Engineer: What is the target, and where does the binder sit?

Analyst: It is a PTS EIIB type-3 domain-containing protein from Fusibacter. The site combines two loops with neighbouring helix and strand residues. Every structure and binding outcome here is computed, not measured.

Engineer: The target sequence is MVKVVLMLCTGGLSSQRFLKSVSDAAEEEGFKVQIDYGAVLYNPDSIQQYETLDYLFLYAPATEITKDALESTFLKINTIMISPQVRYIFASIKQISLDAKINCFVLEPETFAELAGKACFQIIK

The starting binder, an 88-residue minibinder, is GIRELVERAEELLEEAEEYVDEDSEEYRELISLRKRFEASLNEVEKKGLMGEDVEDEEAKKDYAGLKLAFLDFIEEAQVLLDKVKAAN

Backbone model:
Amino acid sequence: MVKVVLMLCTGGLSSQRFLKSVSDAAEEEGFKVQIDYGAVLYNPDSIQQYETLDYLFLYAPATEITKDALESTFLKINTIMISPQVRYIFASIKQISLDAKINCFVLEPETFAELAGKACFQIIK
Amino acid sequence: GIRELVERAEELLEEAEEYVDEDSEEYRELISLRKRFEASLNEVEKKGLMGEDVEDEEAKKDYAGLKLAFLDFIEEAQVLLDKVKAAN
Repeated sequence: MVKVVLMLCTGGLSSQRFLKSVSDAAEEEGFKVQIDYGAVLYNPDSIQQYETLDYLFLYAPATEITKDALESTFLKINTIMISPQVRYIFASIKQISLDAKINCFVLEPETFAELAGKACFQIIK
Repeated sequence: GIRELVERAEELLEEAEEYVDEDSEEYRELISLRKRFEASLNEVEKKGLMGEDVEDEEAKKDYAGLKLAFLDFIEEAQVLLDKVKAAN
């Protein structure tokens, strides 16, 4: 069963670089992984498309995330990571995550800036 | 500080807006980027983070994160501006 990890961010290049470092760490441990945009959560074909992966790493702008959006996904989210750029949303996302039994944490700025994907992946496992 | 980063990101966005063709894919990218920039700017203004050194420990963390957001916006705006200038 694929473990879906969603990163909430500003939606840009820095998030893709960071997720690449996490994905590379997972691959080094032998896991099948893919990175994609968060919109795939709302595509019913995604269940079959990603079912053979061990991890699916997604990124989405924090501005696209509401309680209703998180409750309408076709893929079950295991973990939400909140980038430092949007840490101000943590209280609200944490509440939604608790209700949905989703793990939720804020990335430390140093972890994000240093592309410390190995350390991040150990938290996710 | 963050004021200079906000001003730089906005300058780049404004310049890209001068060159962009409203029928182009770059126009859609610009609309998205402007929306995300405005969301972060609104947060900076709401929390009063624009003008003063921040002393509160939680506010320092929010401030550091928002500075990173505007660095991202500067990078993305520069890439977009280069694309739209190349199209002209």

Is E43K/E75D expected to improve binding?

Analyst: Binding is probably greatly diminished, with no reliable pose. Binder Glu43 normally rests on target Tyr88, while Glu75 touches target Leu13 and salt-bridges Arg17. The charge reversal or the shorter acid could be responsible.

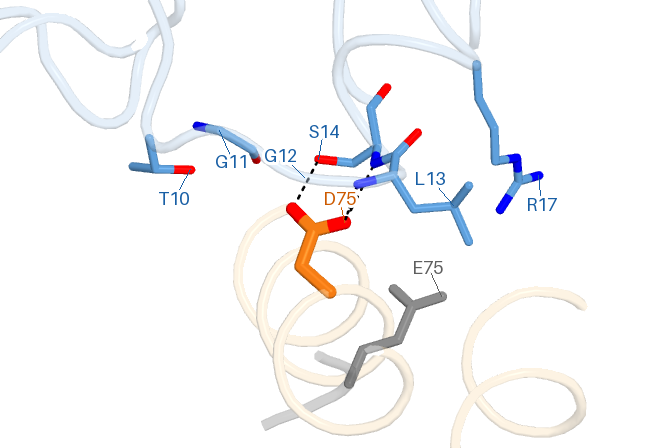
E75D near target Leu13, Ser14 and Arg17, with the old side chain gray, the new one orange and target residues blue. These views use one predicted model apiece and draw its polar contacts as dashes; only those that persist from model to model count as bonds in the text.

Engineer: Would E52D be a gain or a loss?

Analyst: Neither, as predicted. This binder loop position makes no lasting target contact with either acid.

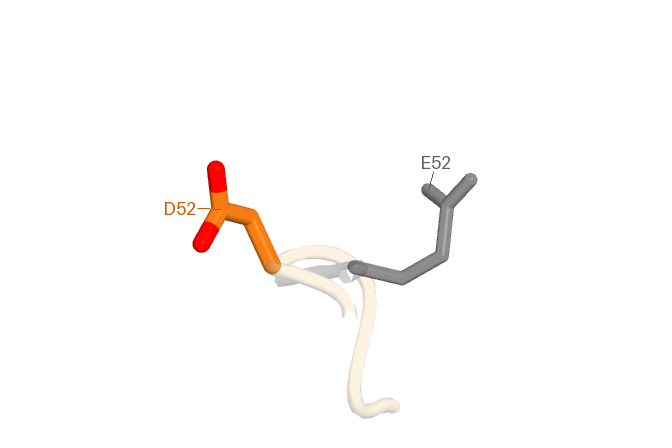
E52D, with no target residue close enough to show.

Engineer: Does D62L/L68E push affinity up or down?

Analyst: Far down in the model, which finds no convincing complex. In the binder's third helix, Asp62 pairs with target Arg87 and Leu68 leans on Gln85. Leucine cannot form that salt bridge, and glutamate puts charge in a packing position. Either might matter.

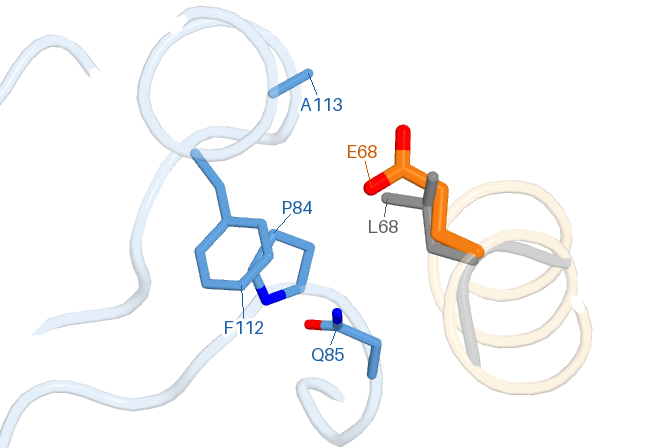
L68E overlaid on the earlier pose, near target Pro84, Gln85, Phe112 and Ala113.

Engineer: With L13I in the binder, is binding tightened or loosened?

Analyst: Tightened, by the predictions, so this becomes the reference. Neither side chain in this first-helix position holds a target contact. Binder Leu68 trades packing for a backbone hydrogen bond to target Gln85, and Asp72 gains one to the target's Ser14 backbone. The branched isoleucine may subtly resettle the helices.

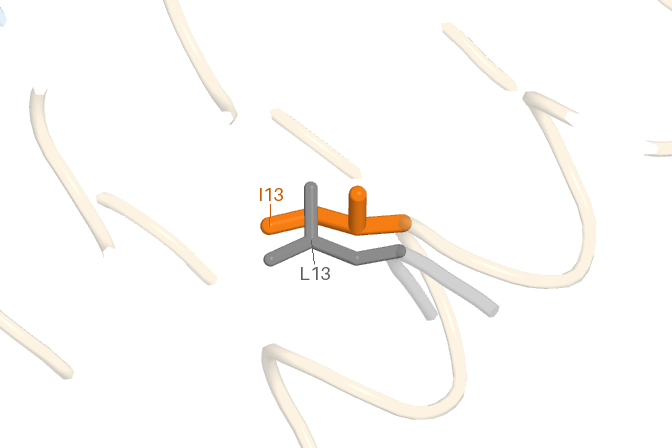
Binder change L13I, with no target residue nearby.

Engineer: Does A69N/D72N tighten or loosen the modelled complex?

Analyst: It loosens it drastically, leaving no dependable pose. Binder Ala69 fits against target Gln85, and Asp72 hydrogen-bonds to Ser14, backbone included. Asparagine may crowd the first position or, lacking charge, accept those bonds less well at the second.

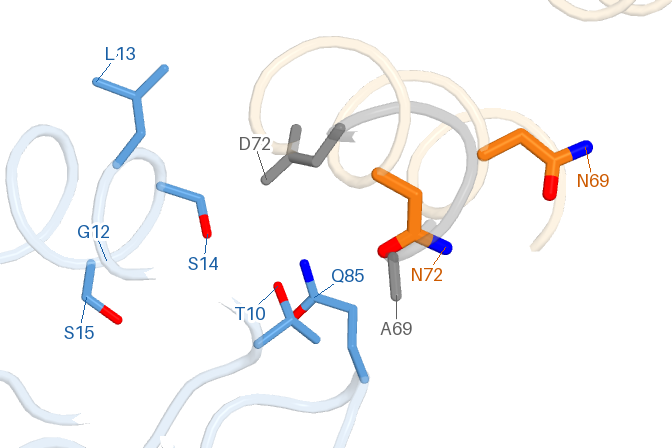
A69N/D72N beside target Thr10, Ser14 and Gln85.

Engineer: What is the expected outcome of E45R/K47R?

Analyst: Probably improved binding, and both changes join the reference. In the binder's second helix, Lys47 only grazes target Tyr88, whereas Arg47 lies against it, as suits a flat guanidinium beside an aromatic ring. Binder Asp72 also meets target Gly12, though Leu68 loses its hydrogen bond. Position 45 stays off the interface, but the candidate cannot separate the two changes.

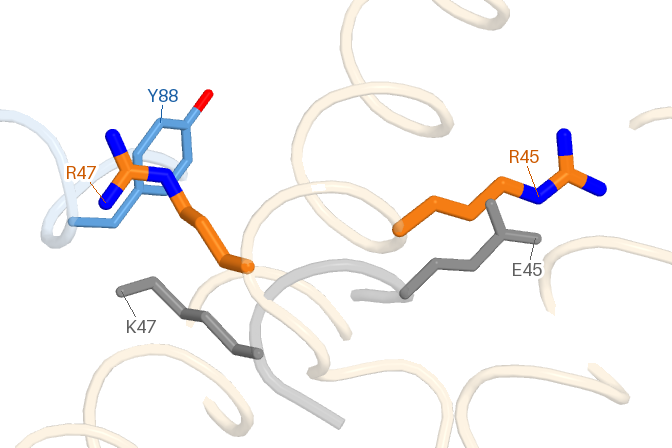
E45R/K47R with target Tyr88.

Engineer: Would E43A/L71E be a gain or a loss?

Analyst: Neither is predicted, so the reference stays. Binder Ala43 still touches target Tyr88, suggesting the acid is dispensable, and position 71 has no steady contact before or after. Binder Leu68 regains its bond to target Gln85 while Asp72 lets go of Thr10 and Gly12.

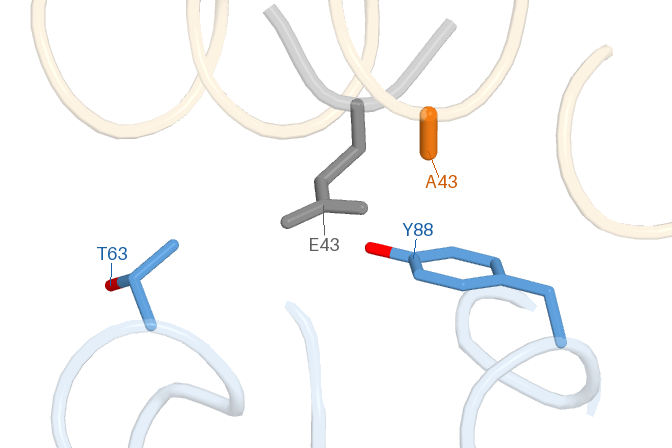
E43A near target Thr63 and Tyr88.

Engineer: Does A39N/E58W move affinity up or down?

Analyst: Down, in the model. Binder Asn39 keeps alanine's contact with target Thr63 and adds a hydrogen bond. Trp58 retains the backbone bond to target Arg87 but gives up glutamate's salt bridge, which may outweigh that addition.

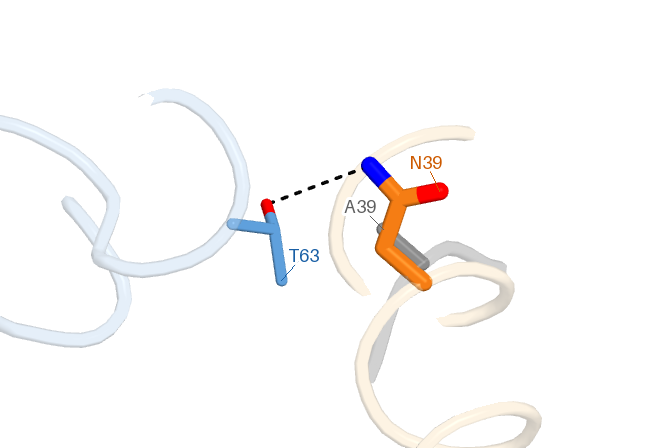
A39N beside target Thr63.

Engineer: With R36F/E76T, is binding tightened or loosened?

Analyst: Loosened, by the look of the prediction. Binder Arg36 hydrogen-bonds to the target's Thr10 backbone and touches Pro61. Phenylalanine spreads further, reaching target Cys9, Tyr37 and Tyr59, but cannot make that bond. Binder Thr76 keeps glutamate's contact with target Leu13, bonds to its backbone and touches Gly12. Broader contact may not compensate for the lost polar anchor.

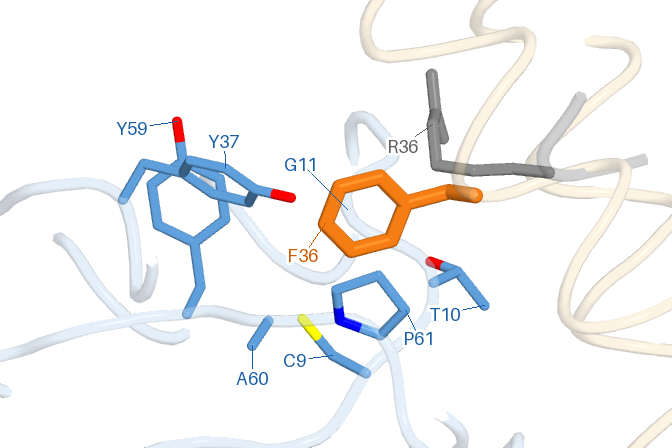
R36F among target Cys9, Thr10, Tyr37, Tyr59 and Pro61.

Engineer: Does E75D/E76R tighten or loosen the modelled complex?

Analyst: It loosens it severely, and no credible pose emerges. Both binder glutamates flank target Leu13, with Glu75 also pairing with Arg17. Aspartate may fall short, and Arg76 could repel Arg17. Both candidates carrying E75D fare badly, though neither isolates it.

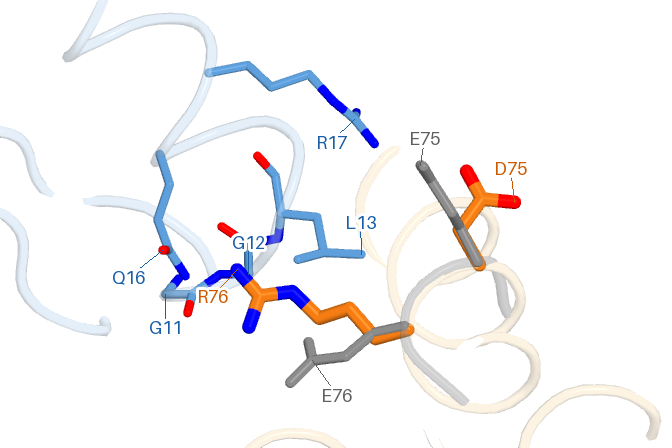
E75D/E76R overlaid on the earlier pose, near target Leu13, Gln16 and Arg17.

Engineer: What is the expected outcome of L66E?

Analyst: Probably diminished binding. Binder Leu66 sits against target Tyr88, whereas glutamate merely brushes it and Gln85. Binder Asp62 also loses touch with Tyr88, and Ala39 with Thr63. The ring apparently wants a nonpolar partner here.

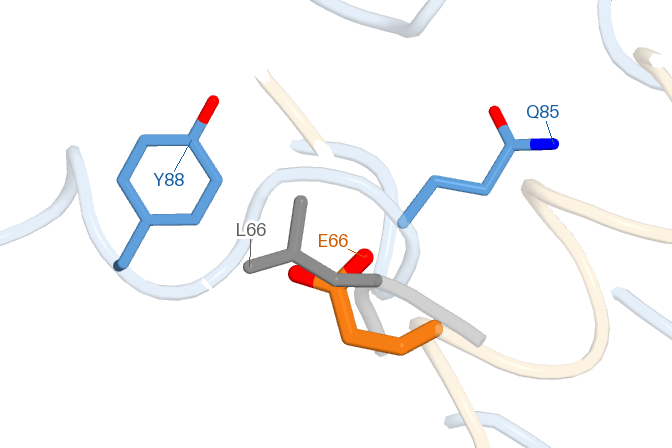
L66E near target Gln85 and Tyr88.

Engineer: Would I31V be a gain or a loss?

Analyst: Neither, in the model, so it is not kept. It trims a methyl group from a second-helix binder position that has no lasting target contact either way.

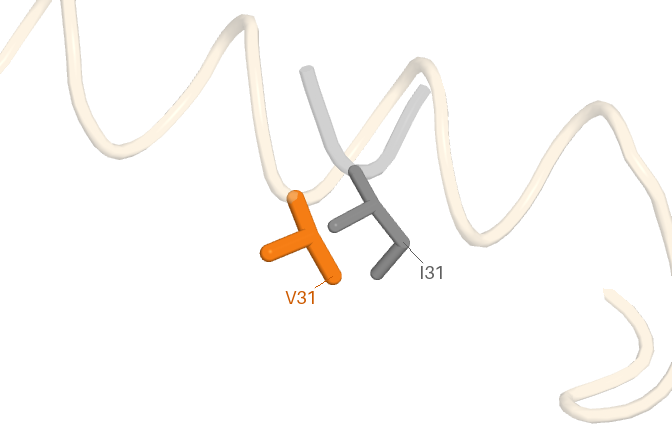
I31V, with no target residue in range.

Engineer: Does R36N/G65H push affinity up or down?

Analyst: Sharply down, as computed, without a trustworthy pose. Binder Asn36 may be too short to reach the target's Thr10 backbone as arginine does. Binder Gly65 skims target Pro84 and Gln85, where histidine may not fit.

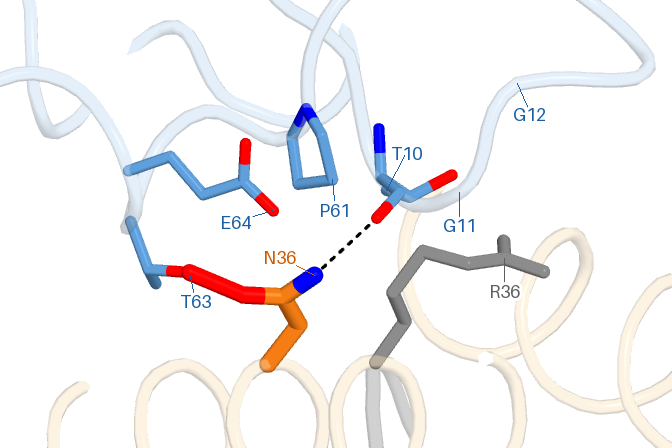
R36N near target Thr10, Gly11 and Pro61.

Engineer: With G65W/D72L, is binding tightened or loosened?

Analyst: Greatly loosened in the prediction, with no settled arrangement. Tryptophan adds bulk where binder Gly65 passes target Pro84 and Gln85. Leucine cannot replace binder Asp72's hydrogen bonds to target Thr10, Ser14 and Gln85. Either could suffice.

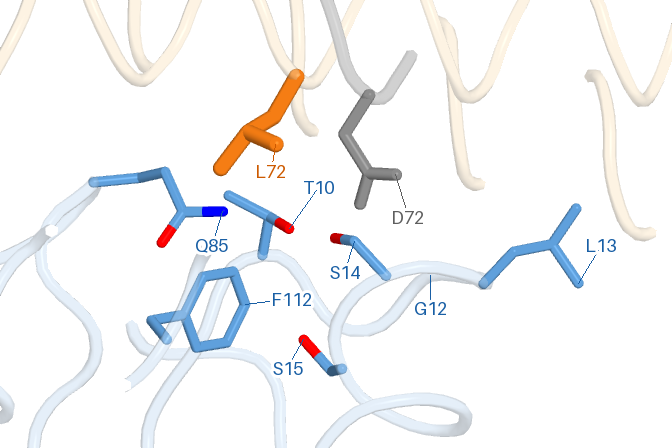
D72L beside target Thr10, Ser14 and Gln85.

Engineer: Does D62S tighten or loosen the modelled complex?

Analyst: It loosens it. Binder Asp62 salt-bridges target Arg87 and touches Tyr88, while neutral serine hardly reaches either. Binder Glu58 loses its backbone bond to Arg87, and Asp72 its contacts with Thr10 and Gly12, although Leu68 bonds to Gln85 again. The missing charge pair is the likeliest cause.

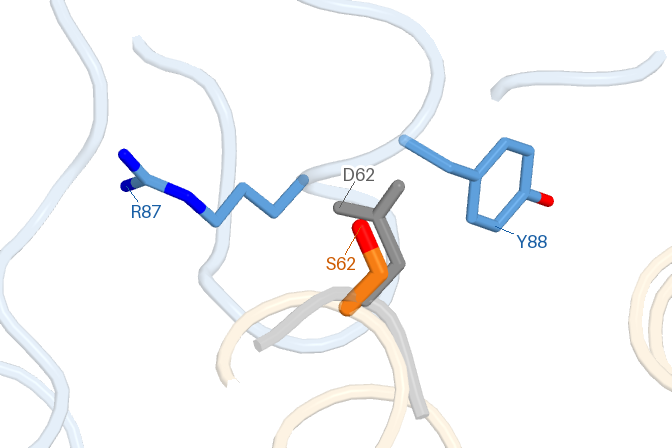
D62S near target Arg87 and Tyr88.

Engineer: What is the expected outcome of E43F/A69S?

Analyst: Probably weaker binding. Binder Phe43 touches target Tyr88 as glutamate does, but Arg47 no longer does, perhaps crowded out. Binder Ser69 swaps alanine's packing on target Gln85 for a hydrogen bond to its backbone. Binder Glu58's backbone bond to Arg87 and Asp72's packing on Ser14 also go. Neither change can be singled out.

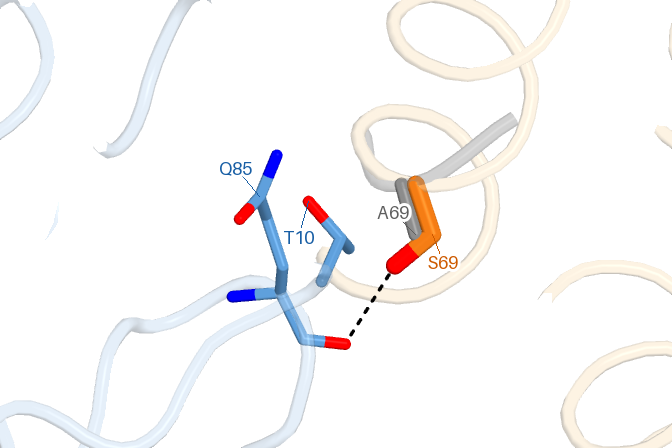
A69S near target Thr10 and Gln85.

Engineer: Would G65E be a gain or a loss?

Analyst: A large predicted loss, with no reliable docking. Binder Gly65 has no side chain to press into target Pro84 and Gln85. Since candidates with histidine or tryptophan there also lose their pose, lack of room seems likelier than charge alone.

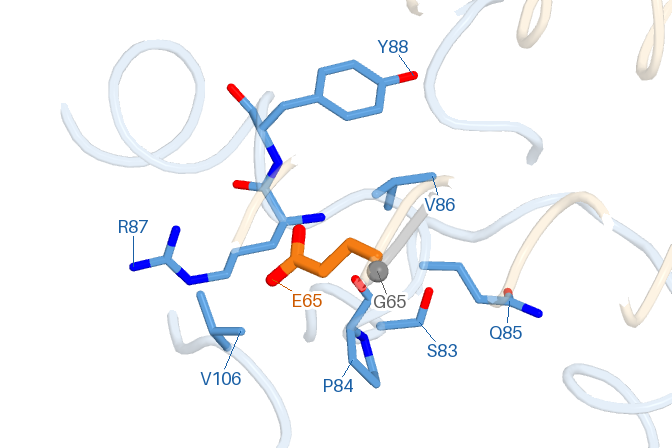
G65E overlaid on the earlier pose, near target Pro84, Gln85, Arg87 and Tyr88.

Engineer: Does I31V/Y63R push affinity up or down?

Analyst: Up, in the model, making this the reference. Neither binder position holds a target contact before or after. I31V alone makes little difference, which points to Y63R in the third helix, or to the pairing. The contacts don't explain the gain: binder Asp72 actually loses those with target Thr10, Gly12 and the Ser14 backbone.

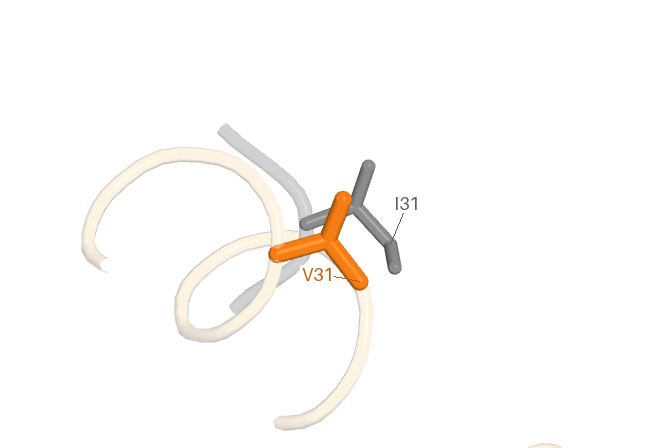
I31V, with no target residue near enough to draw.

Engineer: Which design comes out best overall?

Analyst: That one, carrying L13I/I31V/E45R/K47R/Y63R. It is predicted to bind far better than the start, with a confidently modelled interface.

Its sequence is GIRELVERAEELIEEAEEYVDEDSEEYRELVSLRKRFEASLNEVRKRGLMGEDVEDEEAKKDRAGLKLAFLDFIEEAQVLLDKVKAAN

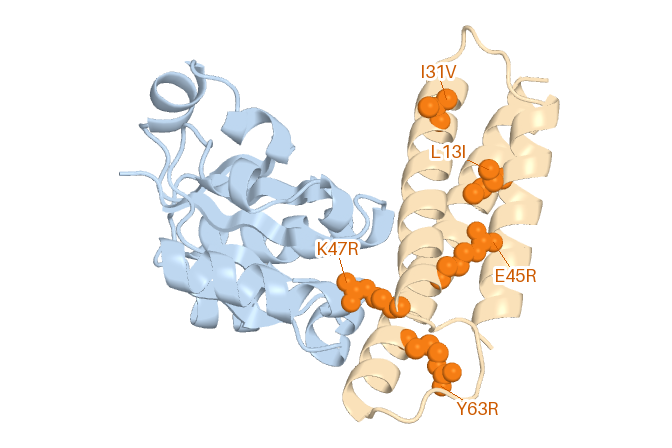
The final complex, with the target pale blue, the binder pale orange and changed side chains as orange spheres.

Engineer: So what does this target want from a binder?

Analyst: The predictions favor acids at binder positions 58 and 62 for target Arg87, and nonpolar Leu66, joined by Arg47, against Tyr88. They favor glycine at 65 and small Ala69 beside target Gln85. Across the site, they favor binder Arg36 bonding to the Thr10 backbone, Asp72 bonding to Ser14 and Gln85, and glutamates at 75 and 76 facing Arg17 and Leu13, with Phe73 on Thr10 retained throughout.

The evidence is most direct for positions 62, 65 and 66, since the rest comes from paired changes or contacts alone. Changes away from the interface can help too. The models argue against bulk at 65, an acid at 66, and trading salt bridges or hydrogen-bond anchors for extra packing.